Researcher: The site on this helix-turn-helix protein from Blautia mixes greasy helical surfaces with polar and charged groups. A binder has to cover the hydrophobic parts without leaving a buried polar group unpaired. Our starting point is a 63-residue helical minibinder.

The target sequence is: MGNEQIKTEFNETEREHLIGCLVDELPVLRTKLSVSQTEIADMIGVSRQTYSSIETRKRKMTWSIYLSLILVFDCNSKTHDYIRGRGLFPEEIIISTEVTPLNLNNSFAKLENRIIRFDEMAIQKIEAFFLSEYVRCNKSEK

The starting binder is: SREERLKRMAKRRFKRLKKEFIENGEYDLASILKYIYNDKSISNEEKLNLFFILFPIFKMKQQ

This is the structural model for those sequences.
């Protein structure tokens, strides 16, 4: 029986590397979102002074603040592709899309010239089966 | 104690958000939620703050 688990921790070297890379990109990312330091600080629940100190490296960014910022940037279309393309997003914390309904839709999009047309009932059956197998494959046996 | 209460709150919030994310097809958000909950370097108070950020993101995706 496999006991593979989603990554649960980053070691200190990994965290320091990711934090450092993000801090270097903060002014660019904030500009891409067209937000002030006050606005992004509000989004992640810190004071503007705290955010400014982090952006200028006067205060060390904590891992939880790193995660907060990554979530804000990843959910926005203006910065999503940028952070993924520059390795700023910790890809290890998301499940591979090969076995989720989201990946199924992307796979169809990549094969559109060869996609066999499915009626709505067939789509519903495929999605239901995929979800049930996804849940089964990701549960631990007791 | 305050720490035990925060731990129970984080567990309760995690379970509720996980159910909502899965039921609404937000599997990537559920994976991120599970990572945050299980990372021992993140305090329970910090977990709750991160969960508070995840919920508006989930609601935005449901529009």
């Amino acid at each position: 029986m496999g006991n593979e688990q989603i990554k649960t921790e980053f070691n200190e070297t990994e965290r320091e590397h990711l934090i450092g890379c993000l801090v270097d990109e903060l002014p660019v990312l904030r500009t891409k979102l067209s937000v002030s330091q006050t606005e992004i600080a509000d989004m992640i629940g810190v004071s503007r002074q705290t955010y400014s100190s982090i952006e200028t490296r006067k205060r060390k960014m904590t891992w939880s603040i790193y995660l907060s910022l990554i979530l804000v940037f990843d959910c926005n279309s203006k910065t999503h592709d940028y952070i993924r393309g520059r390795g700023l997003f910790p890809e290890e914390i998301i499940i591979s899309t090969e076995v989720t309904p989201l990946n199924l839709n992307n796979s169809f999009a990549k094969l559109e010239n060869r996609i066999i047309r499915f009626d709505e009932m067939a789509i519903q059956k495929i999605e239901a089966f995929f979800l049930s197998e996804y849940v089964r494959c990701n549960k631990s046996e007791k | 104690s305050r720490e035990e209460r925060l731990k129970r709150m984080a567990k309760r919030r995690f379970k509720r958000l996980k159910k909502e994310f899965i039921e609404n097809g937000e599997y990537d958000l559920a994976s991120i939620l599970k990572y945050i909950y299980n990372d021992k370097s993140i305090s329970n108070e910090e977990k709750l703050n991160l969960f508070f950020i995840l919920f508006p993101i989930f609601k935005m995706k449901q529009q």

What kind of evidence do we have?

Modeller: Every structure and every change in binding here is computed, and none is measured at the bench. Each variant is built on the current lead and compared with it.

Researcher: Take D28->Y, in the binder's second helix. Would this variant be expected to bind less well than the starting design?

Modeller: No, it is predicted to bind better, and it becomes the current lead. The aspartate only grazes target I94. The tyrosine lies against target C75, F89, I94 and V99 and hydrogen-bonds to D74, so a ring with a polar tip seems to suit this patch. The binder also resettles, bringing its L6 and M9 onto the target.

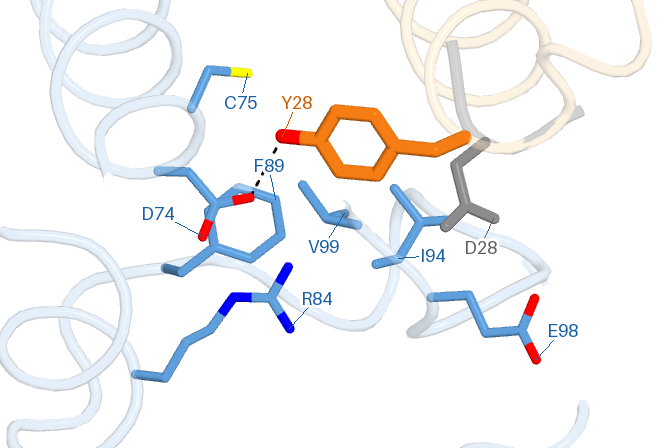
D28->Y near target D74, C75, F89, I94 and V99, with the old side chain gray, the new one orange and target residues blue. In every panel, a dashed line is a polar contact in that particular model; only those that persist from model to model count as bonds in the text.

Researcher: Is R5->N/I53->R, in the first and third helices, predicted to bind less or more avidly than the current lead?

Modeller: Far less avidly. Binder I53 rests on target S68, whereas the arginine reaches to G45 and hydrogen-bonds to the backbone of target D42. Position 5 loses only a faint touch on target E127. A long, charged side chain may fit poorly at 53, but the two mutations share the result.

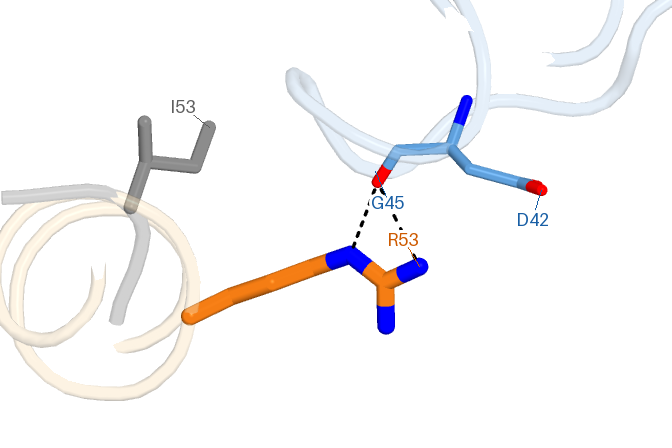
I53->R beside target D42 and G45.

Researcher: Does F52->K, in the third helix, lose affinity?

Modeller: Yes, the prediction is a loss. The phenylalanine nestles among target I115, F118, I126 and F130, while the lysine finds no lasting partner. That cluster offers nothing to pair with a charge, which probably explains the drop.

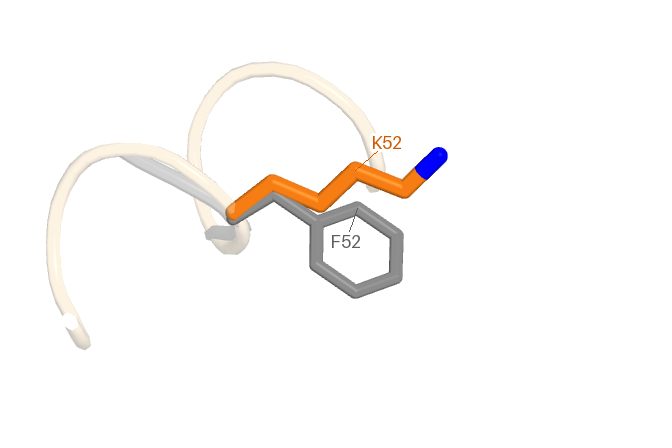
F52->K, with no target residue near enough to draw.

Researcher: Is L6->Y, in the first helix, a poorer binder than the current lead?

Modeller: Yes, poorer in the prediction. The leucine sits against target I123, but the tyrosine holds no contact, and nearby binder M9 comes away from target I126 and E127. The larger ring may not fit where the leucine does.

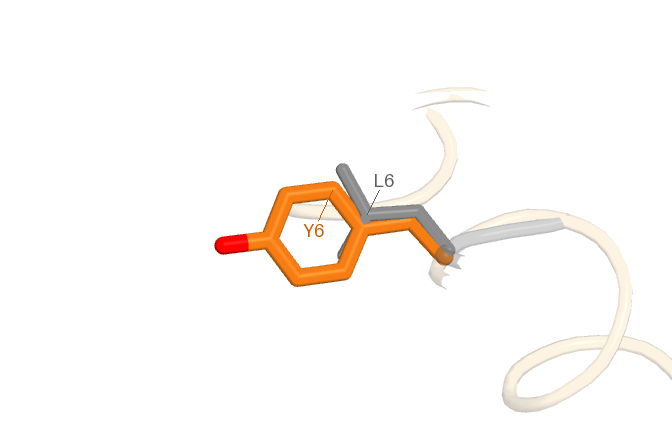
L6->Y, with no target residue in drawing range.

Researcher: Does Y28->K undermine what the current lead does well?

Modeller: Yes, predicted binding weakens. The lysine merely brushes target I94, giving up the tyrosine's packing and its hydrogen bond to D74. One might expect a salt bridge to that aspartate, but none appears. Since both charged residues at 28 trail tyrosine, the ring's hydrophobic surface probably matters.

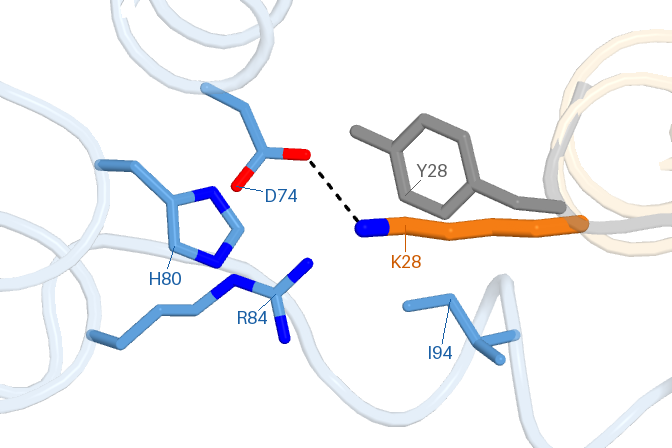
Y28->K with target D74, H80, R84 and I94.

Researcher: Would E20->L, in the first helix, bind less well than the current lead?

Modeller: No, it is computed to bind better and takes over as the current lead. Neither side chain keeps a contact with the target. The binder moves somewhat and even loses the contacts of its M9 with target I126 and its N49 with F118, so the contacts do not explain the gain.

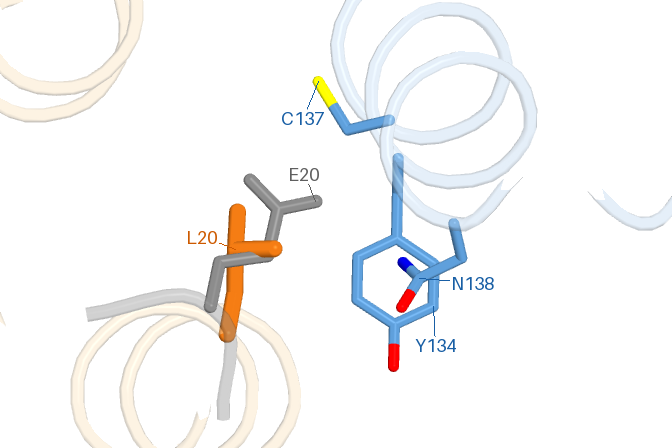
E20->L with target Y134, C137 and N138.

Researcher: Does I53->T, on its own, bind less or more avidly?

Modeller: Far less avidly, by prediction. In the current lead the isoleucine fits against target I44 and S68, while threonine only skims M43, S68 and L71. Both are branched near the backbone, but threonine is shorter and polar. Together with the arginine variant, this suggests that 53 needs a nonpolar side chain large enough to fill the space.

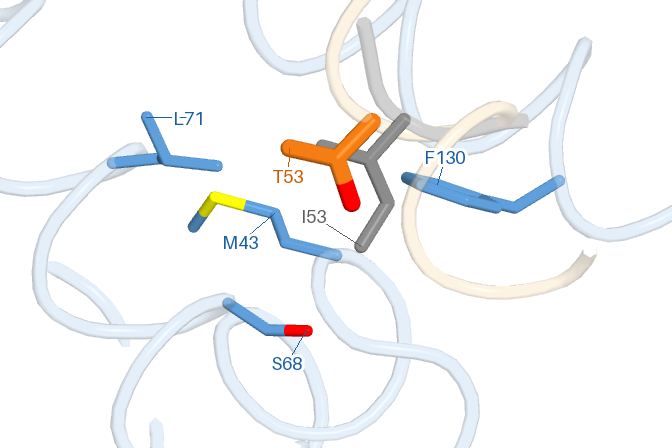
I53->T with target M43, S68, L71 and F130.

Researcher: Does F55->K, also in the third helix, cost affinity?

Modeller: Yes, a large predicted loss. The phenylalanine leans on target F129. The lysine holds on to nothing, and the binder adopts a different placement. That aromatic pairing may help fix how the helix sits.

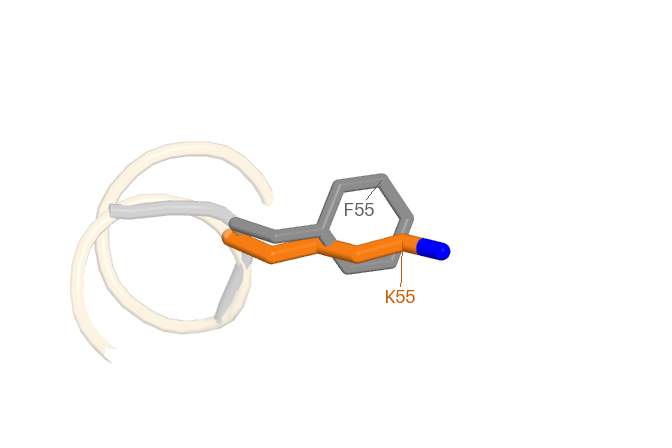
F55->K, with no target residue close enough to show.

Researcher: Is N49->I, earlier in that helix, a poorer binder?

Modeller: Yes, it is modelled as poorer. Neither residue has a persistent target contact, so the contacts leave the reason open. Adding hydrophobic surface near an interface does not automatically add packing.

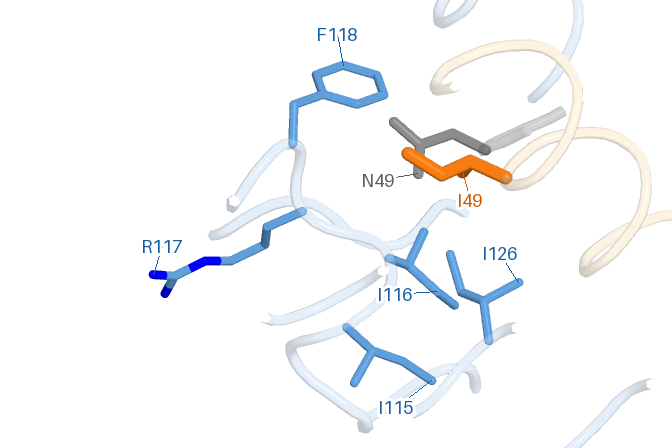
N49->I with target I115, I116, R117, F118 and I126.

Researcher: Does D39->M, in the loop between the second and third helices, undermine the current lead?

Modeller: Yes, severely in the prediction. The aspartate lies close to target E9, a like charge, so removing it might look attractive. But it also hydrogen-bonds to target W63, which methionine cannot do nearly as well. The variant has no reliable placement to inspect, so I can only infer that this bond, or the aspartate's role in shaping the loop, outweighs the repulsion.

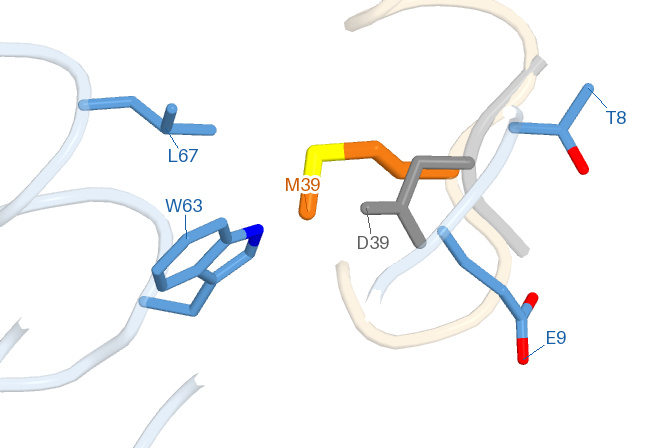
D39->M laid onto the earlier design's pose, with target T8, E9, W63 and L67.

Researcher: Would R12->T/Y35->N, in the first and second helices, bind less well than the current lead?

Modeller: Yes, it is expected to bind far less well. Binder Y35 covers target T8, F10, L67 and I93 and hydrogen-bonds to W63. Asparagine keeps none of this, and the binder docks differently. Position 12 has no stable target contact either way, making the tyrosine's loss the likelier cause, though the pair does not isolate it.

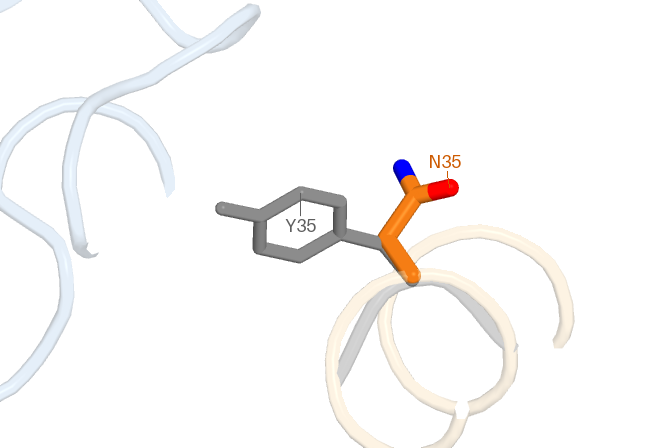
Y35->N, with no target residue near enough to appear.

Researcher: And R13->D/Y35->R, in the same two helices: less or more avid?

Modeller: Far less avid in the prediction, with no trustworthy docked arrangement. The variant removes the arginine resting on target F130 and puts a charge where Y35 meets a largely hydrophobic patch. Either could hurt, although both variants lacking Y35 fare badly.

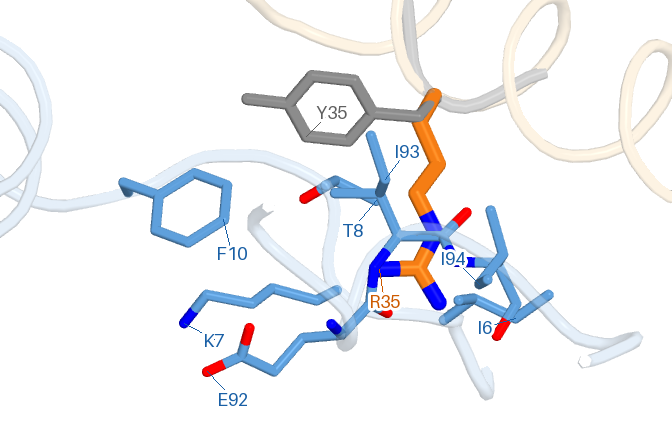
Y35->R laid onto the earlier design's pose, with target K7, T8, F10, I93 and I94.

Researcher: Does L50->T, in the third helix, lose affinity?

Modeller: Yes, predicted affinity falls sharply. The leucine lies along target S64, L67 and S68. Threonine sustains no contact there, and the binder settles in another position. As at 53, a shorter, polar side chain probably cannot fill the gap between the helices.

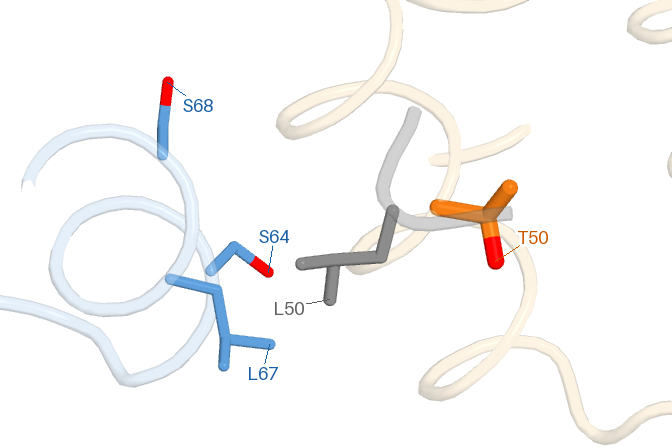
L50->T with target S64, L67 and S68.

Researcher: Is I42->L/P56->A, in the loop and third helix, a poorer binder than the current lead?

Modeller: No, it is predicted to be better, and both mutations carry forward in the current lead. Binder I42 meets only target W63, whereas leucine, branching farther from the backbone, also reaches S64 and L67. Position 56 makes no regular target contact either way, but replacing proline could steady the helix. Either change, or both, may be responsible.

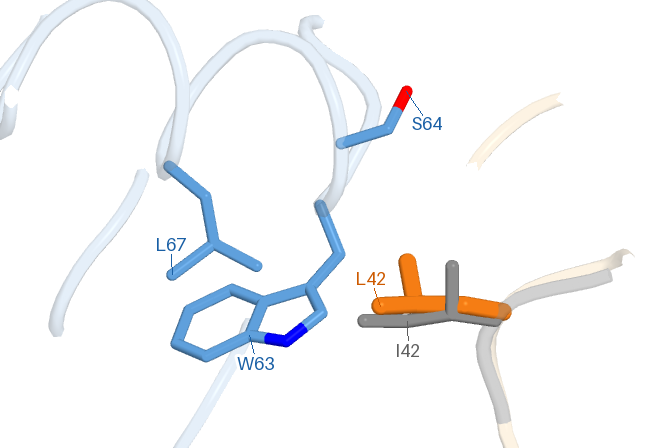
I42->L with target W63, S64 and L67.

Researcher: Does E26->G/Y27->T, at the entry to the second helix, undermine the current lead?

Modeller: Yes, computed binding is much weaker. Neither original residue holds the target. The glycine now brushes target E112 and I116, the threonine meets I95, and the first helix picks up contacts, but binder F55 leaves target F129. That loss or a looser backbone may outweigh the additions, and I cannot separate the two mutations.

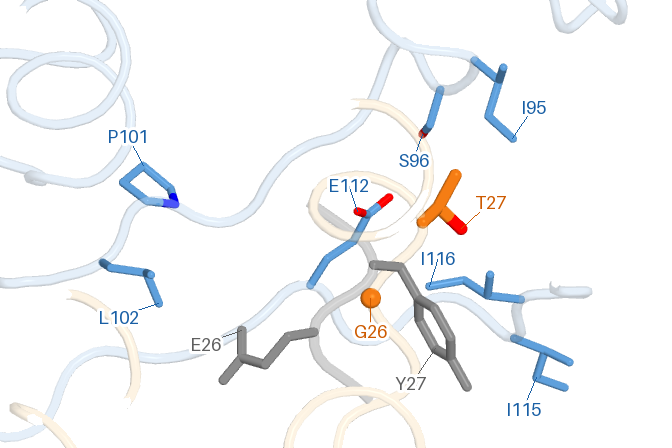
E26->G/Y27->T with target I95, E112 and I116.

Researcher: Would D39->F/L50->P bind less well than the current lead?

Modeller: Yes, far less well by prediction, and no dependable binding arrangement emerges. Phenylalanine cannot keep the aspartate's hydrogen bond to target W63. Proline replaces the leucine lying on target L67 and S68, and may distort the helix. Both positions are sensitive when mutated singly, so neither takes the blame alone.

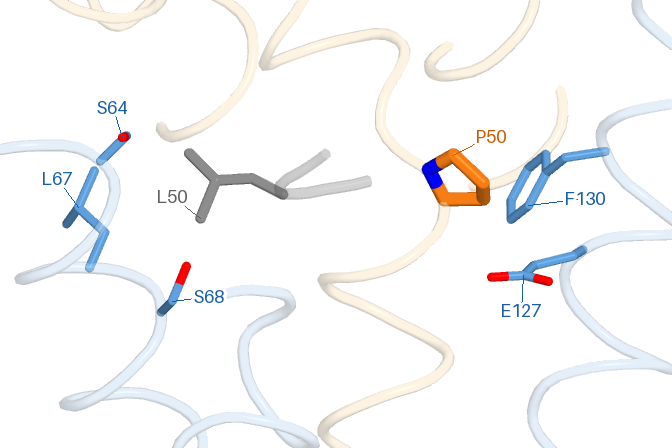
L50->P laid onto the earlier design's pose, with target S64, L67 and S68.

Researcher: Does R16->Q, in the first helix, bind less or more avidly?

Modeller: About equally, in the prediction, so the current lead stays. The arginine rests against target E133 and the glutamine does not, while binder M60 gains a contact with target F108. The arginine's contact appears dispensable, or else is compensated.

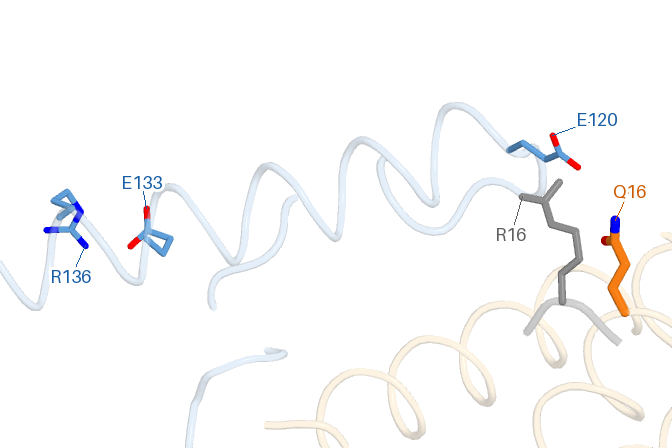
R16->Q with target E120, E133 and R136.

Researcher: Does Y27->W/F52->Y, in the second and third helices, lose affinity?

Modeller: No, predicted affinity is roughly preserved, and the current lead is again kept. The tryptophan reaches target V99, where Y27 has no settled contact. At 52, the ring trades target I126 and F130 for F118. Another aromatic seems tolerable there, unlike lysine, though the two mutations could be offsetting each other.

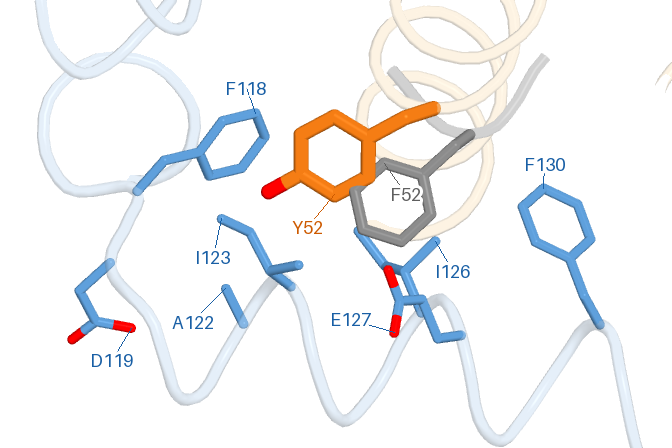
F52->Y with target F118, I126 and F130.

Researcher: Which design is best overall?

Modeller: The one carrying E20->L/D28->Y/I42->L/P56->A. It is predicted to bind far better than the starting design, with a confidently modelled interface.

Its sequence is: SREERLKRMAKRRFKRLKKLFIENGEYYLASILKYIYNDKSLSNEEKLNLFFILFAIFKMKQQ

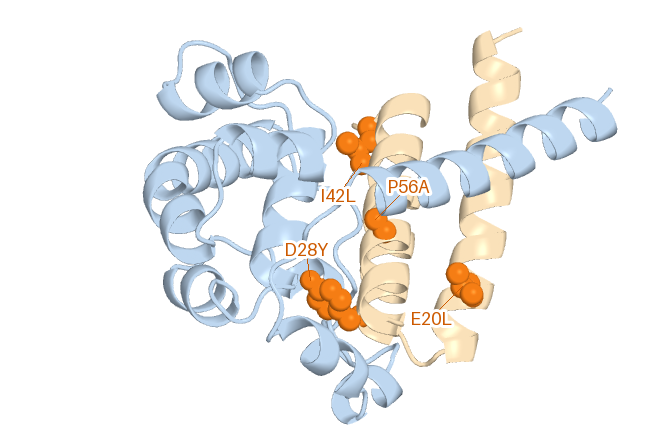
The whole final complex, with the target pale blue, the binder pale orange and side chains that differ from the start as orange spheres.

Researcher: What does this target want from a binder?

Modeller: The predictions favor hydrophobic packing edged with well-placed hydrogen bonds. Binder L50 and I53 need substantial nonpolar side chains against target L67, S68 and L71. Binder F52 and F55 supply aromatic rings for target I126, F129 and F130. Tyrosine suits 28, covering target C75 and I94 while bonding to D74. It also appears to suit 35, covering target F10, L67 and I93 while bonding to W63, though that evidence comes from paired mutations.

In the loop, the predictions favor keeping D39 for target W63 despite nearby E9. Leucine at 42 and alanine at 56 are favored as a pair, and leucine at 20 for reasons the contacts do not reveal. They argue against lysine at 28, 52 or 55, threonine at 50 or 53, tyrosine at 6, and hydrophobic replacements at 39 or 49.